Shaping a minibinder against a MoaD-related domain

The target is the molybdopterin cofactor biosynthesis MoaD-related C-terminal domain-containing protein from Chloroflexota.

Target sequence: MAEPVHREWIQRGIPLKLFRDYLIDLGGSLAADGDVEGPGWQAHLERVEDFQIGSVRVGQVHVEIEGQSETLDALLSQLEKKLLRAGA

Starting binder sequence: SIMDFIKEFEEMIKKFKELIEIAEKKGDKKLVKKLKIALKMIEESKERLKNFIKRYPDISEEDVERKPGEELSLYRKMLKEAIKELEEND

Folding the sequences together gives this model.
């Protein structure tokens, strides 16, 4: 059994609720604290201050995901596909 | 086409790198920080699209065209706002 992997980044250009819905669609369940837990993985999501240049504002979501390496690779690959199709 | 989007991202990266140099020469550290974040976003958009095509070679171009187009529109707006800020600091 490989040790758990931790991935952390700022996801820009998507509302927190929609990002969370994507994780639920990929097998996650909403936890009591707003986290999402799935088979072999757990994600913590937090909306943070928007990025801004002049009048342009971009939403930012702090994402932390942990789980088994193979599980995260599969999850993040499918998540990337959803994010590419979703639009800004 | 998808290759056209990749070329557009590359052109935008070049423009933002030029703006970063200008902002650095003017000593606008706050704008430099913001421009570097924008540059990172554009580089990630380009690499994400390239890696997605490599990973899913059979995917329809229609399925992947909406997001890159919207990202480019956003980055063009950021470019205009950054140029405006640099001109206001002259």

All structures and binding effects described here are computer predictions, with nothing measured experimentally.

The first candidate changes the binder's Y to Q at position 56 and R to F at position 66. At first look, the pair is predicted to be neutral for binding. Y56, in a binder loop, hydrogen-bonds to target S77, while Q56 finds no lasting partner. In binder helix 3, R66 only grazes target R85 and A86, and F66 forms a backbone-to-backbone hydrogen bond with target L84, which does not use its ring. The loss and gain may cancel, or both may be minor. The starting design remains the baseline, the best design so far.

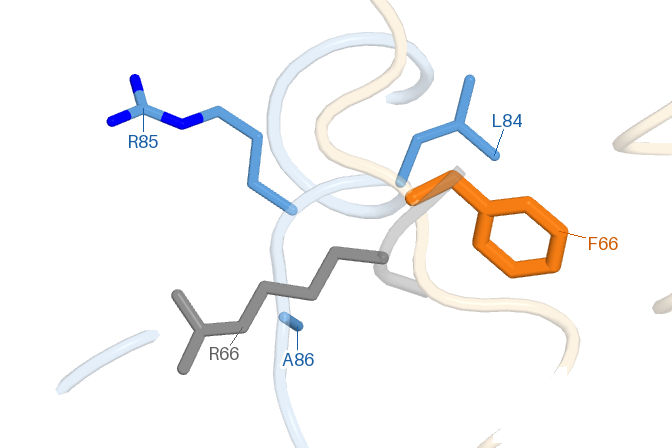
R to F at binder position 66 beside target L84, R85 and A86, with the old side chain gray, the new one orange and target residues blue. The close-ups each come from a single predicted structure, whose polar contacts are dashed; the text goes by what most predictions agree on, which may be fewer bonds.

The next candidate changes K to R at position 34 and E to D at position 85. What this does to predicted binding is leave it about as it is. In binder helix 2, R34 behaves like the lysine, lying against target F51 and I53 and hydrogen-bonding to the backbone of target Q52. Both side chains offer a greasy stem and a hydrogen-bond donor at the tip. The shorter D85, in helix 3, loses the glutamate's hydrogen bond to the backbone of target G54, apparently at little cost. Neither change is kept.

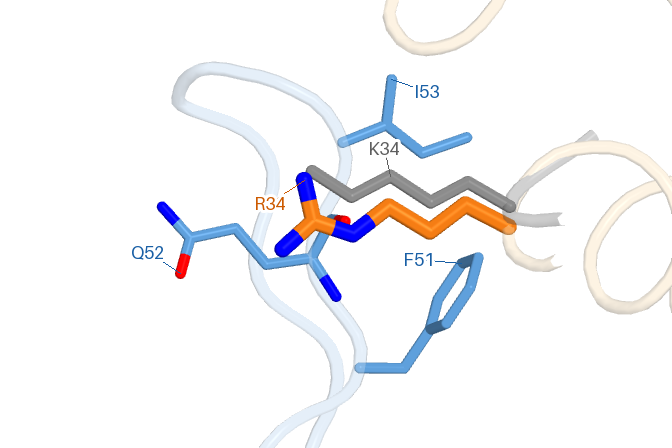
K to R at binder position 34, with target F51, Q52 and I53.

Next come R to H at position 48 and E to V at position 70. Swapped into the baseline, they do not appreciably alter modelled binding. In binder helix 2, R48 rests against target E80, whereas H48 rests against target L84. In helix 3, E70 skims target G87 and A88, and V70 settles onto A88. These modest rearrangements bring no evident net benefit, and the baseline stands.

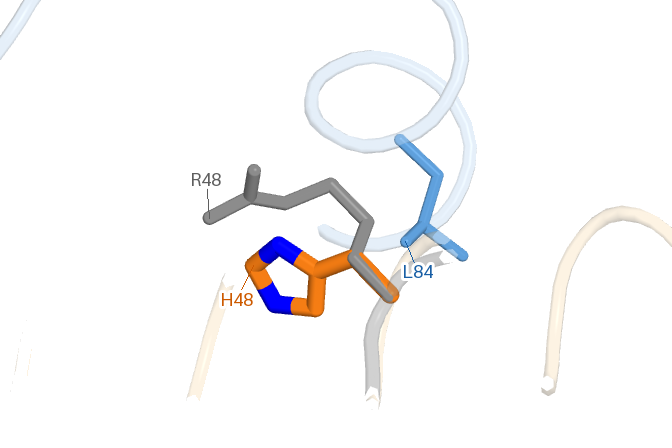
R to H at binder position 48 near target L84, with the old binder laid onto the new pose.

For the candidate with E to D at position 70 and E to W at position 81, predicted affinity falls relative to the baseline. Binder E81, in helix 3, lies against target I53 and G54 and hydrogen-bonds to target S55, including its backbone. Tryptophan keeps the packing but cannot accept hydrogen bonds as a carboxylate does. Nearby, binder M78 leaves target F51, binder L74 shifts from target V58 to V56, and binder E85 loses its bond to target G54. The bulky ring is the likelier culprit, though D70 also gives up a faint contact with the target's tail. Both changes are dropped.

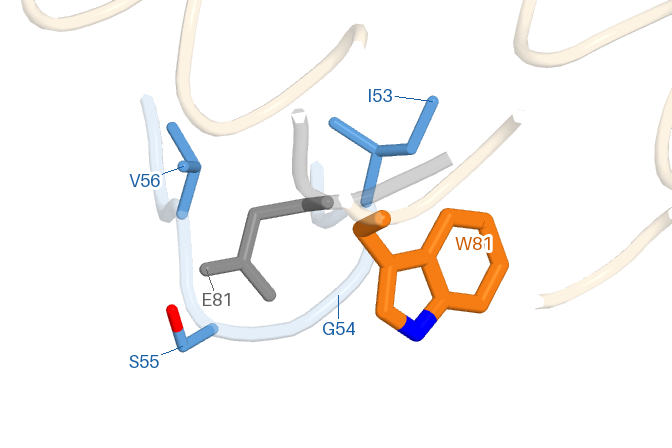
E to W at binder position 81, with target I53, G54, S55 and V56.

The following candidate changes K to R at position 67 and E to V at position 85. On a quick assessment, it seems binding-neutral in the model. K67, in binder helix 3, lies along target L84 and G87, while R67 instead hydrogen-bonds to the backbone of target L83. V85 cannot make the glutamate's bond to target G54 and only brushes it. Binder Y56 and E81 gain packing against target K81 and S55, respectively. Once again the bond from position 85 looks dispensable. The baseline is unchanged.

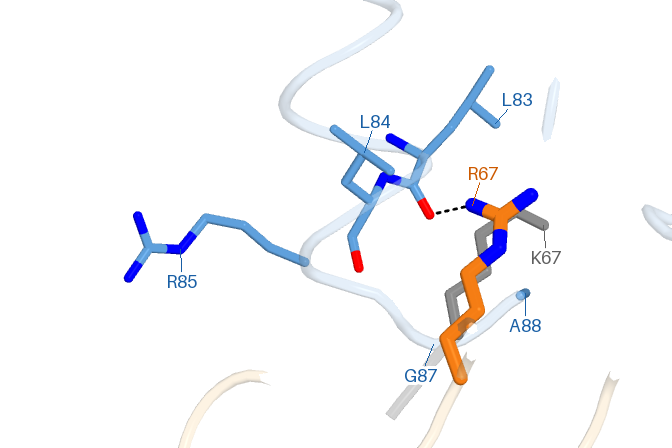
K to R at binder position 67, with target L83, L84, R85, G87 and A88.

Now comes Y to replace the lysine in helix 2, a change of K to Y at position 34. Its predicted effect is to weaken binding. The ring covers target F51, Q52 and I53, but the hydrogen bond to the Q52 backbone disappears. Binder L74 also loses target V58, although binder Y56 gains target K81. A rigid ring may suit this edge of the target's strand less well than a flexible chain with a charged tip. The lysine stays.

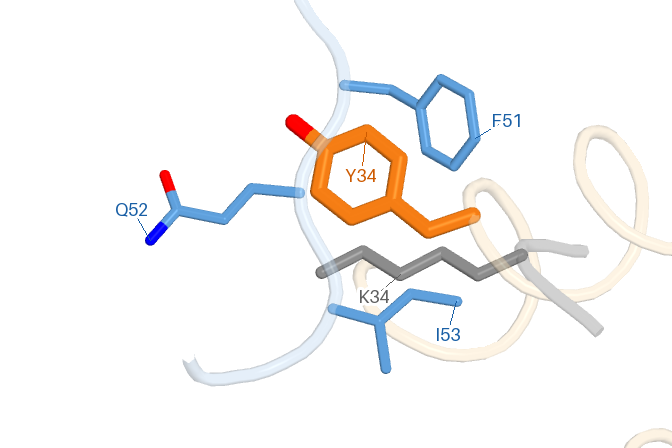
K to Y at binder position 34, with target F51, Q52 and I53.

The next change is E to M at position 70. Introduced into the baseline, it boosts predicted binding. The contacts do not explain why: E70 hardly reaches target G87 and A88, and M70 has no consistent partner. Binder Y56 gains packing on target K81, but that has already happened in candidates that did not improve. Methionine favors helices and removes a negative charge near the target's C-terminus, and either could help, though replacing the charge with valine brought no gain alongside H48. M70 joins the baseline.

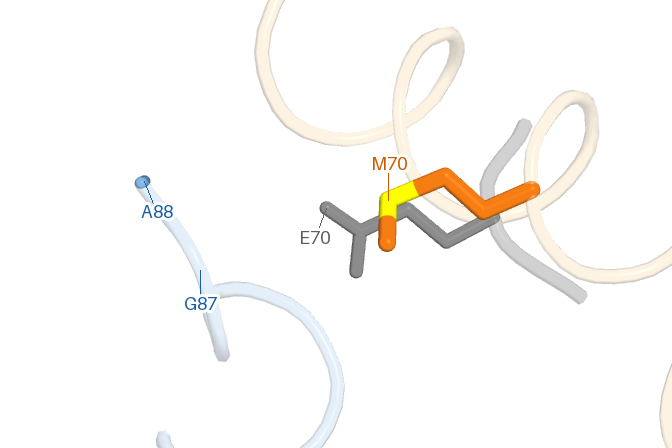
E to M at binder position 70, with target G87 and A88.

With K to M at position 34 and R to E at position 48, computed affinity falls sharply. M34 still lies against target F51 and I53, but loses both the packing and the hydrogen bond at target Q52. Binder R48 only just reaches target E80 in this baseline, and E48 makes no stable contact. Putting a negative charge near that glutamate could add repulsion. Either change might account for the drop, and both are discarded.

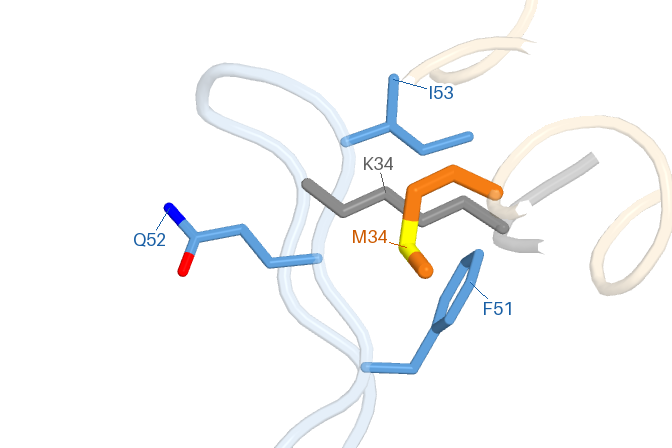
K to M at binder position 34, with target F51, Q52 and I53.

Another candidate changes Y to H at position 56. The first reading is that it hurts predicted binding. Here binder Y56 hydrogen-bonds to the backbone of target S77 and leans on target K81. Histidine sits against both residues but makes no hydrogen bond, perhaps because it is too short to reach from this loop arrangement. The baseline keeps its tyrosine.

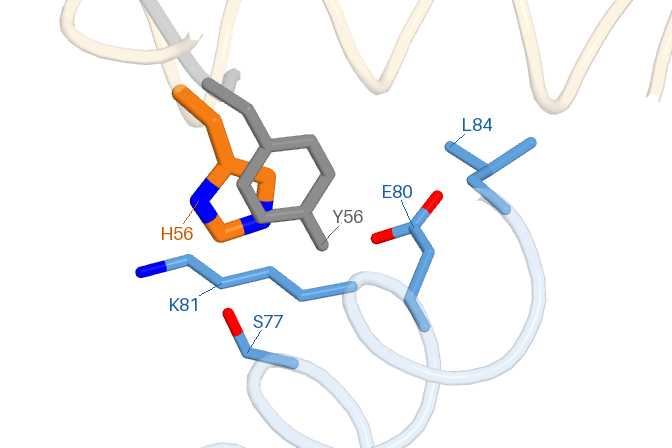
Y to H at binder position 56, with target S77, E80, K81 and L84.

Next are L to S at position 74 and E to R at position 85, both in binder helix 3. What they do to modelled binding is weaken it severely. The complex can no longer be placed with confidence, so there are no new contacts to read. In the baseline, L74 meets target V58, a hydrophobic pairing that a small polar serine would reproduce poorly. E85 bonds to the backbone of target G54, but earlier candidates tolerated losing that bond. Suspicion therefore leans toward S74, although a long, positive R85 could cause trouble of its own. Neither is kept.

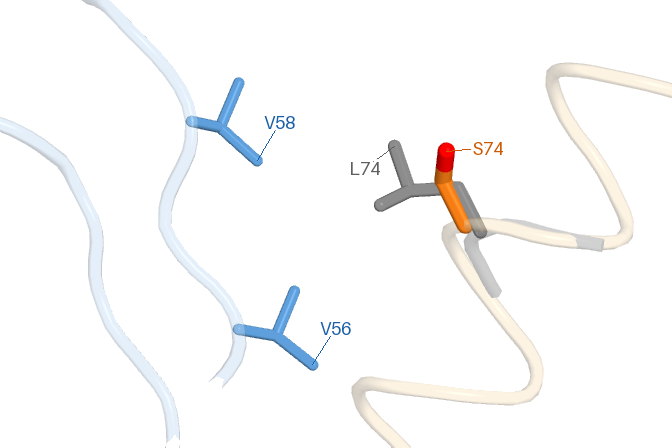
L to S at binder position 74 near target V56 and V58, with the variant laid onto the earlier design's pose.

The change of K to R at position 34 now appears by itself. Placed in the baseline, it makes little difference to predicted binding. R34 holds on to target F51 and I53, but this time loses its contacts with target Q52, including the hydrogen bond. That missing bond alone is thus unlikely to explain the tyrosine and methionine results. A long, flexible, positive side chain may be what matters. K34 remains.

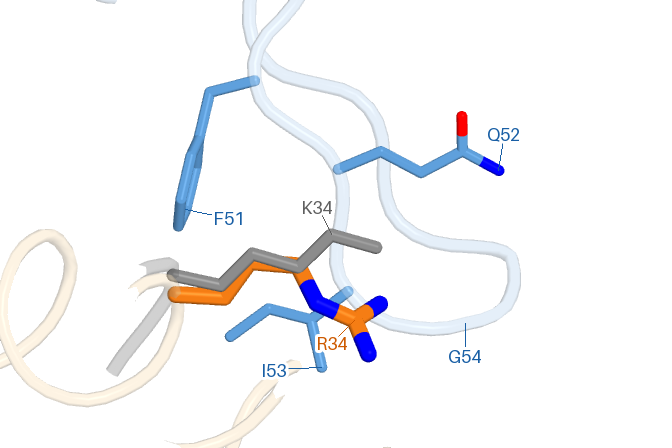
K to R at binder position 34, with target F51, Q52, I53 and G54.

For the candidate with R to K at position 55 and P to A at position 68, predicted affinity rises. At the end of binder helix 2, K55 preserves the arginine's salt bridge with target E80. In helix 3, neither P68 nor A68 holds a contact with the target in this comparison, but binder I59 newly reaches target L84. Proline lacks the backbone NH that a helix uses for hydrogen bonding, so alanine may let the helix settle better. The contributions cannot be separated, and both changes enter the baseline.

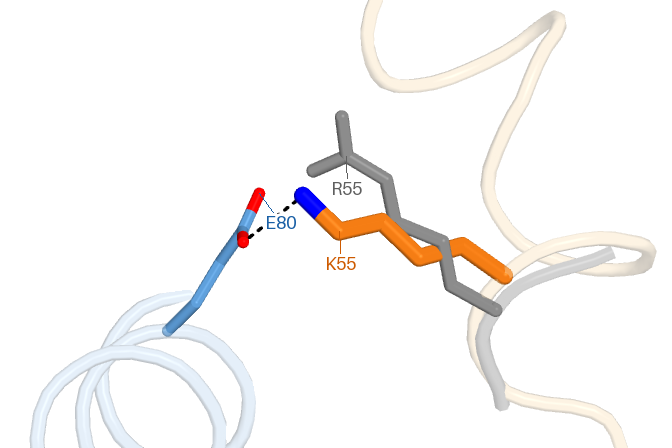
R to K at binder position 55, with target E80.

The next candidate changes D to E at position 63 and A to R at position 82, both in binder helix 3. At a glance, the pair is predicted to hurt binding badly, and no reliable bound arrangement emerges. In the baseline, D63 lightly contacts target R85 and A82 just reaches target I53. Glutamate keeps the aspartate's charge, whereas arginine adds both bulk and charge beside a hydrophobic residue. R82 is the more plausible cause, though the pair cannot prove it. The baseline holds.

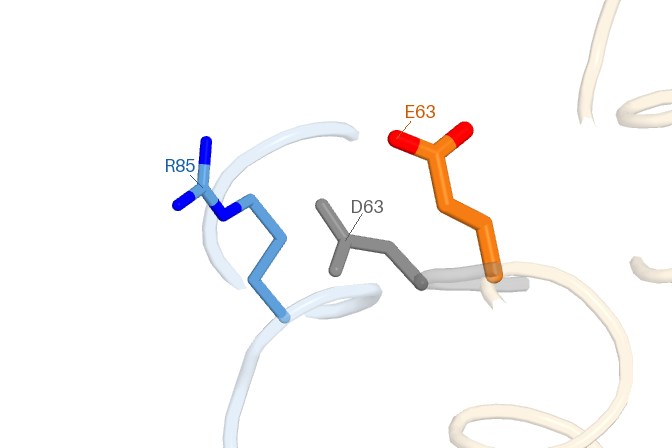
D to E at binder position 63 near target R85, with the variant laid onto the earlier design's pose.

Then comes A to Y at position 82. Its effect on computed binding is to weaken it greatly, again leaving no trustworthy model of the complex. With only one change, the loss can be assigned to this position. The alanine's slight contact with target I53 probably conceals a tight space, where a large side chain would crowd the target or the binder's own helices. That reading also fits the arginine candidate. A82 is retained.

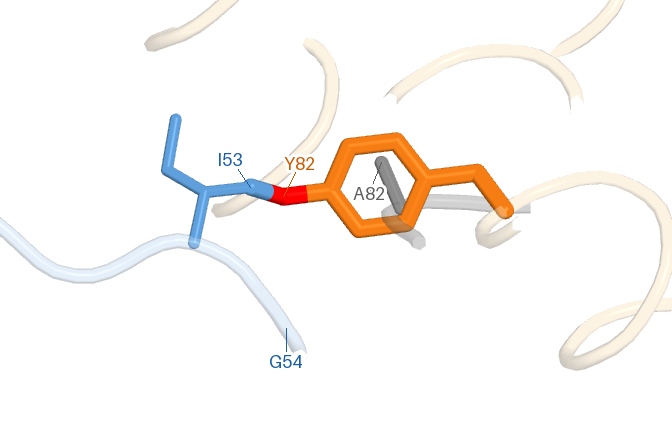
A to Y at binder position 82, with target I53 and G54.

The following change is E to K at position 43. Swapped into the baseline, it leaves predicted binding essentially unaltered. Neither side chain at this helix 2 position engages the target, which probably explains why reversing the charge matters so little. Binder K67 picks up a hydrogen bond to the backbone of target A88, without evident benefit. The change is not adopted.

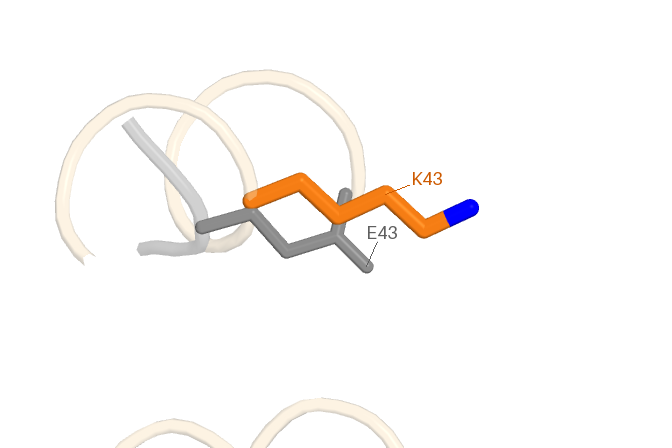
E to K at binder position 43, with no target residue close enough to draw.

For the candidate with Y to H at position 56 and I to F at position 59, both in the loop after binder helix 2, modelled affinity rises. Y56 now hydrogen-bonds to target E80 and lies against E80 and K81. H56 keeps all of this and adds target S77. F59 extends the isoleucine's coverage of target K81 and L84 to R85, its ring offering a broad face for leucine and the carbon stems of the charged residues. Binder F52 gains target E80 and K81 and binder K55 gains target S77, while binder K34 loses packing on target Q52. Histidine was unfavorable alone in an earlier baseline, so its value seems to depend on its neighbors. F59 may drive the gain, but it is never tested alone. Both changes are carried forward.

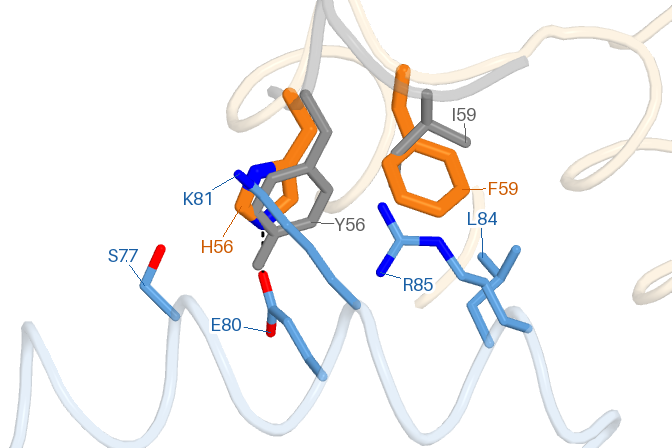
Y to H at binder position 56 and I to F at position 59, with target S77, E80, K81, L84 and R85.

Next come D to M at position 28 and S to P at position 60, both in binder loops. A first look suggests no real effect on predicted binding. Position 28 stays clear of the target, while P60 grazes target R85, which the serine does not. Binder D63 gains a salt bridge with target R85, but binder V64 loses target L84 and binder E85 loses its bond to target G54. These shifts may offset each other, and the baseline stays.

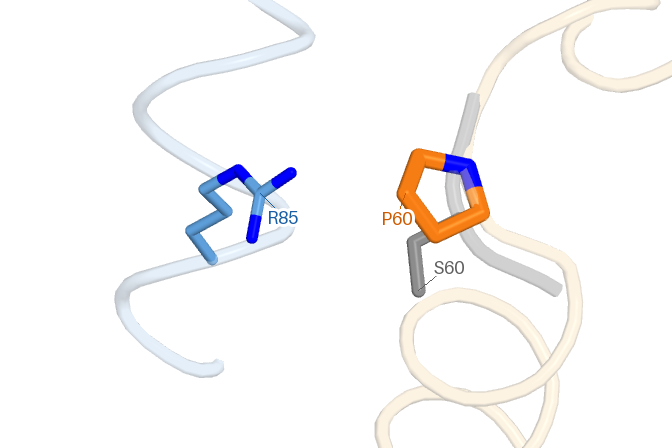
S to P at binder position 60, with target R85.

A further candidate changes K to N at position 40. What this does to expected binding is leave it much the same. Neither residue at this helix 2 position makes a lasting target contact, so there is little to gain or lose at the interface. The lysine is kept.

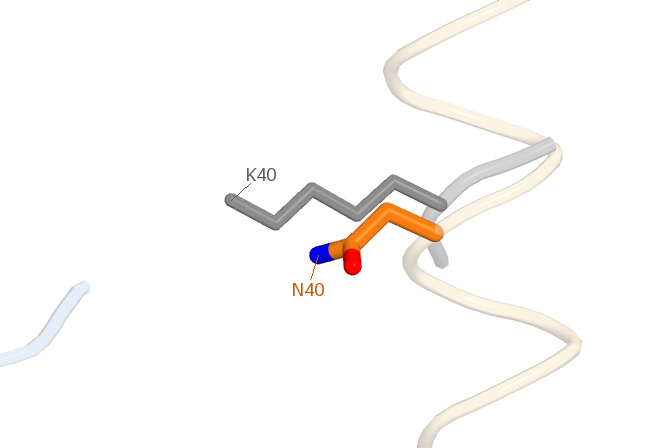
K to N at binder position 40, with no target residue close enough to draw.

The best design overall carries R to K at position 55, Y to H at position 56, I to F at position 59, P to A at position 68 and E to M at position 70. It is predicted to bind far better than the starting design, with a confidently modelled interface.

Final binder sequence: SIMDFIKEFEEMIKKFKELIEIAEKKGDKKLVKKLKIALKMIEESKERLKNFIKKHPDFSEEDVERKAGMELSLYRKMLKEAIKELEEND

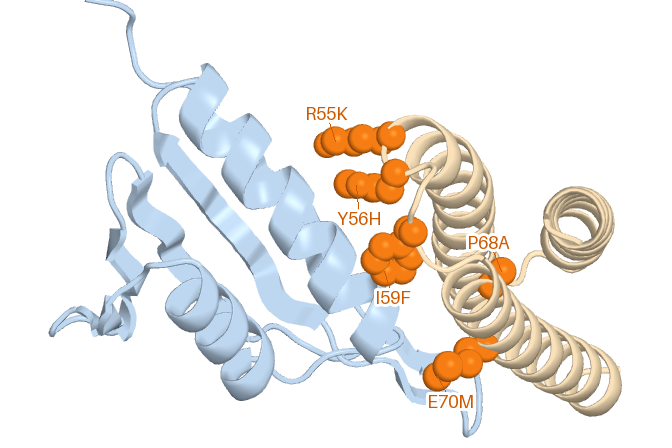
The whole final complex, with the target pale blue, the binder pale orange and side chains that differ from the start as orange spheres.

The predictions favor a binder that covers two patches on this target. On the strand patch of target F51, I53, V56 and V58, they favor hydrophobic side chains, supplied by binder I37, A38, M41, L74 and M78. Of these, only L74 is varied, and only in a pair. At the rim, they favor lysine or arginine at binder position 34, a hydrogen-bond acceptor such as glutamate at 81 facing target S55, and a small residue at 82.

On the target's helix, the predictions favor binder F52, F59 and V64 and the stem of K67 around target L84. Target E80 is met by a positive residue at binder position 55 and a hydrogen-bonding ring at 56, with histidine favored only in the setting of K55, F59 and A68. Binder M70, which rests on target G87 in the final model, and A68 both accompany gains whose causes remain uncertain. Binder positions 28, 40 and 43 appear tolerant, and the hydrogen bond from 85 seems optional.

The clearest things to avoid, by these predictions, are bulk at binder position 82 and tyrosine at 34. Tryptophan at 81, serine at 74, arginine at 85, methionine at 34 and glutamate at 48 also warrant caution, though each is seen only alongside another change.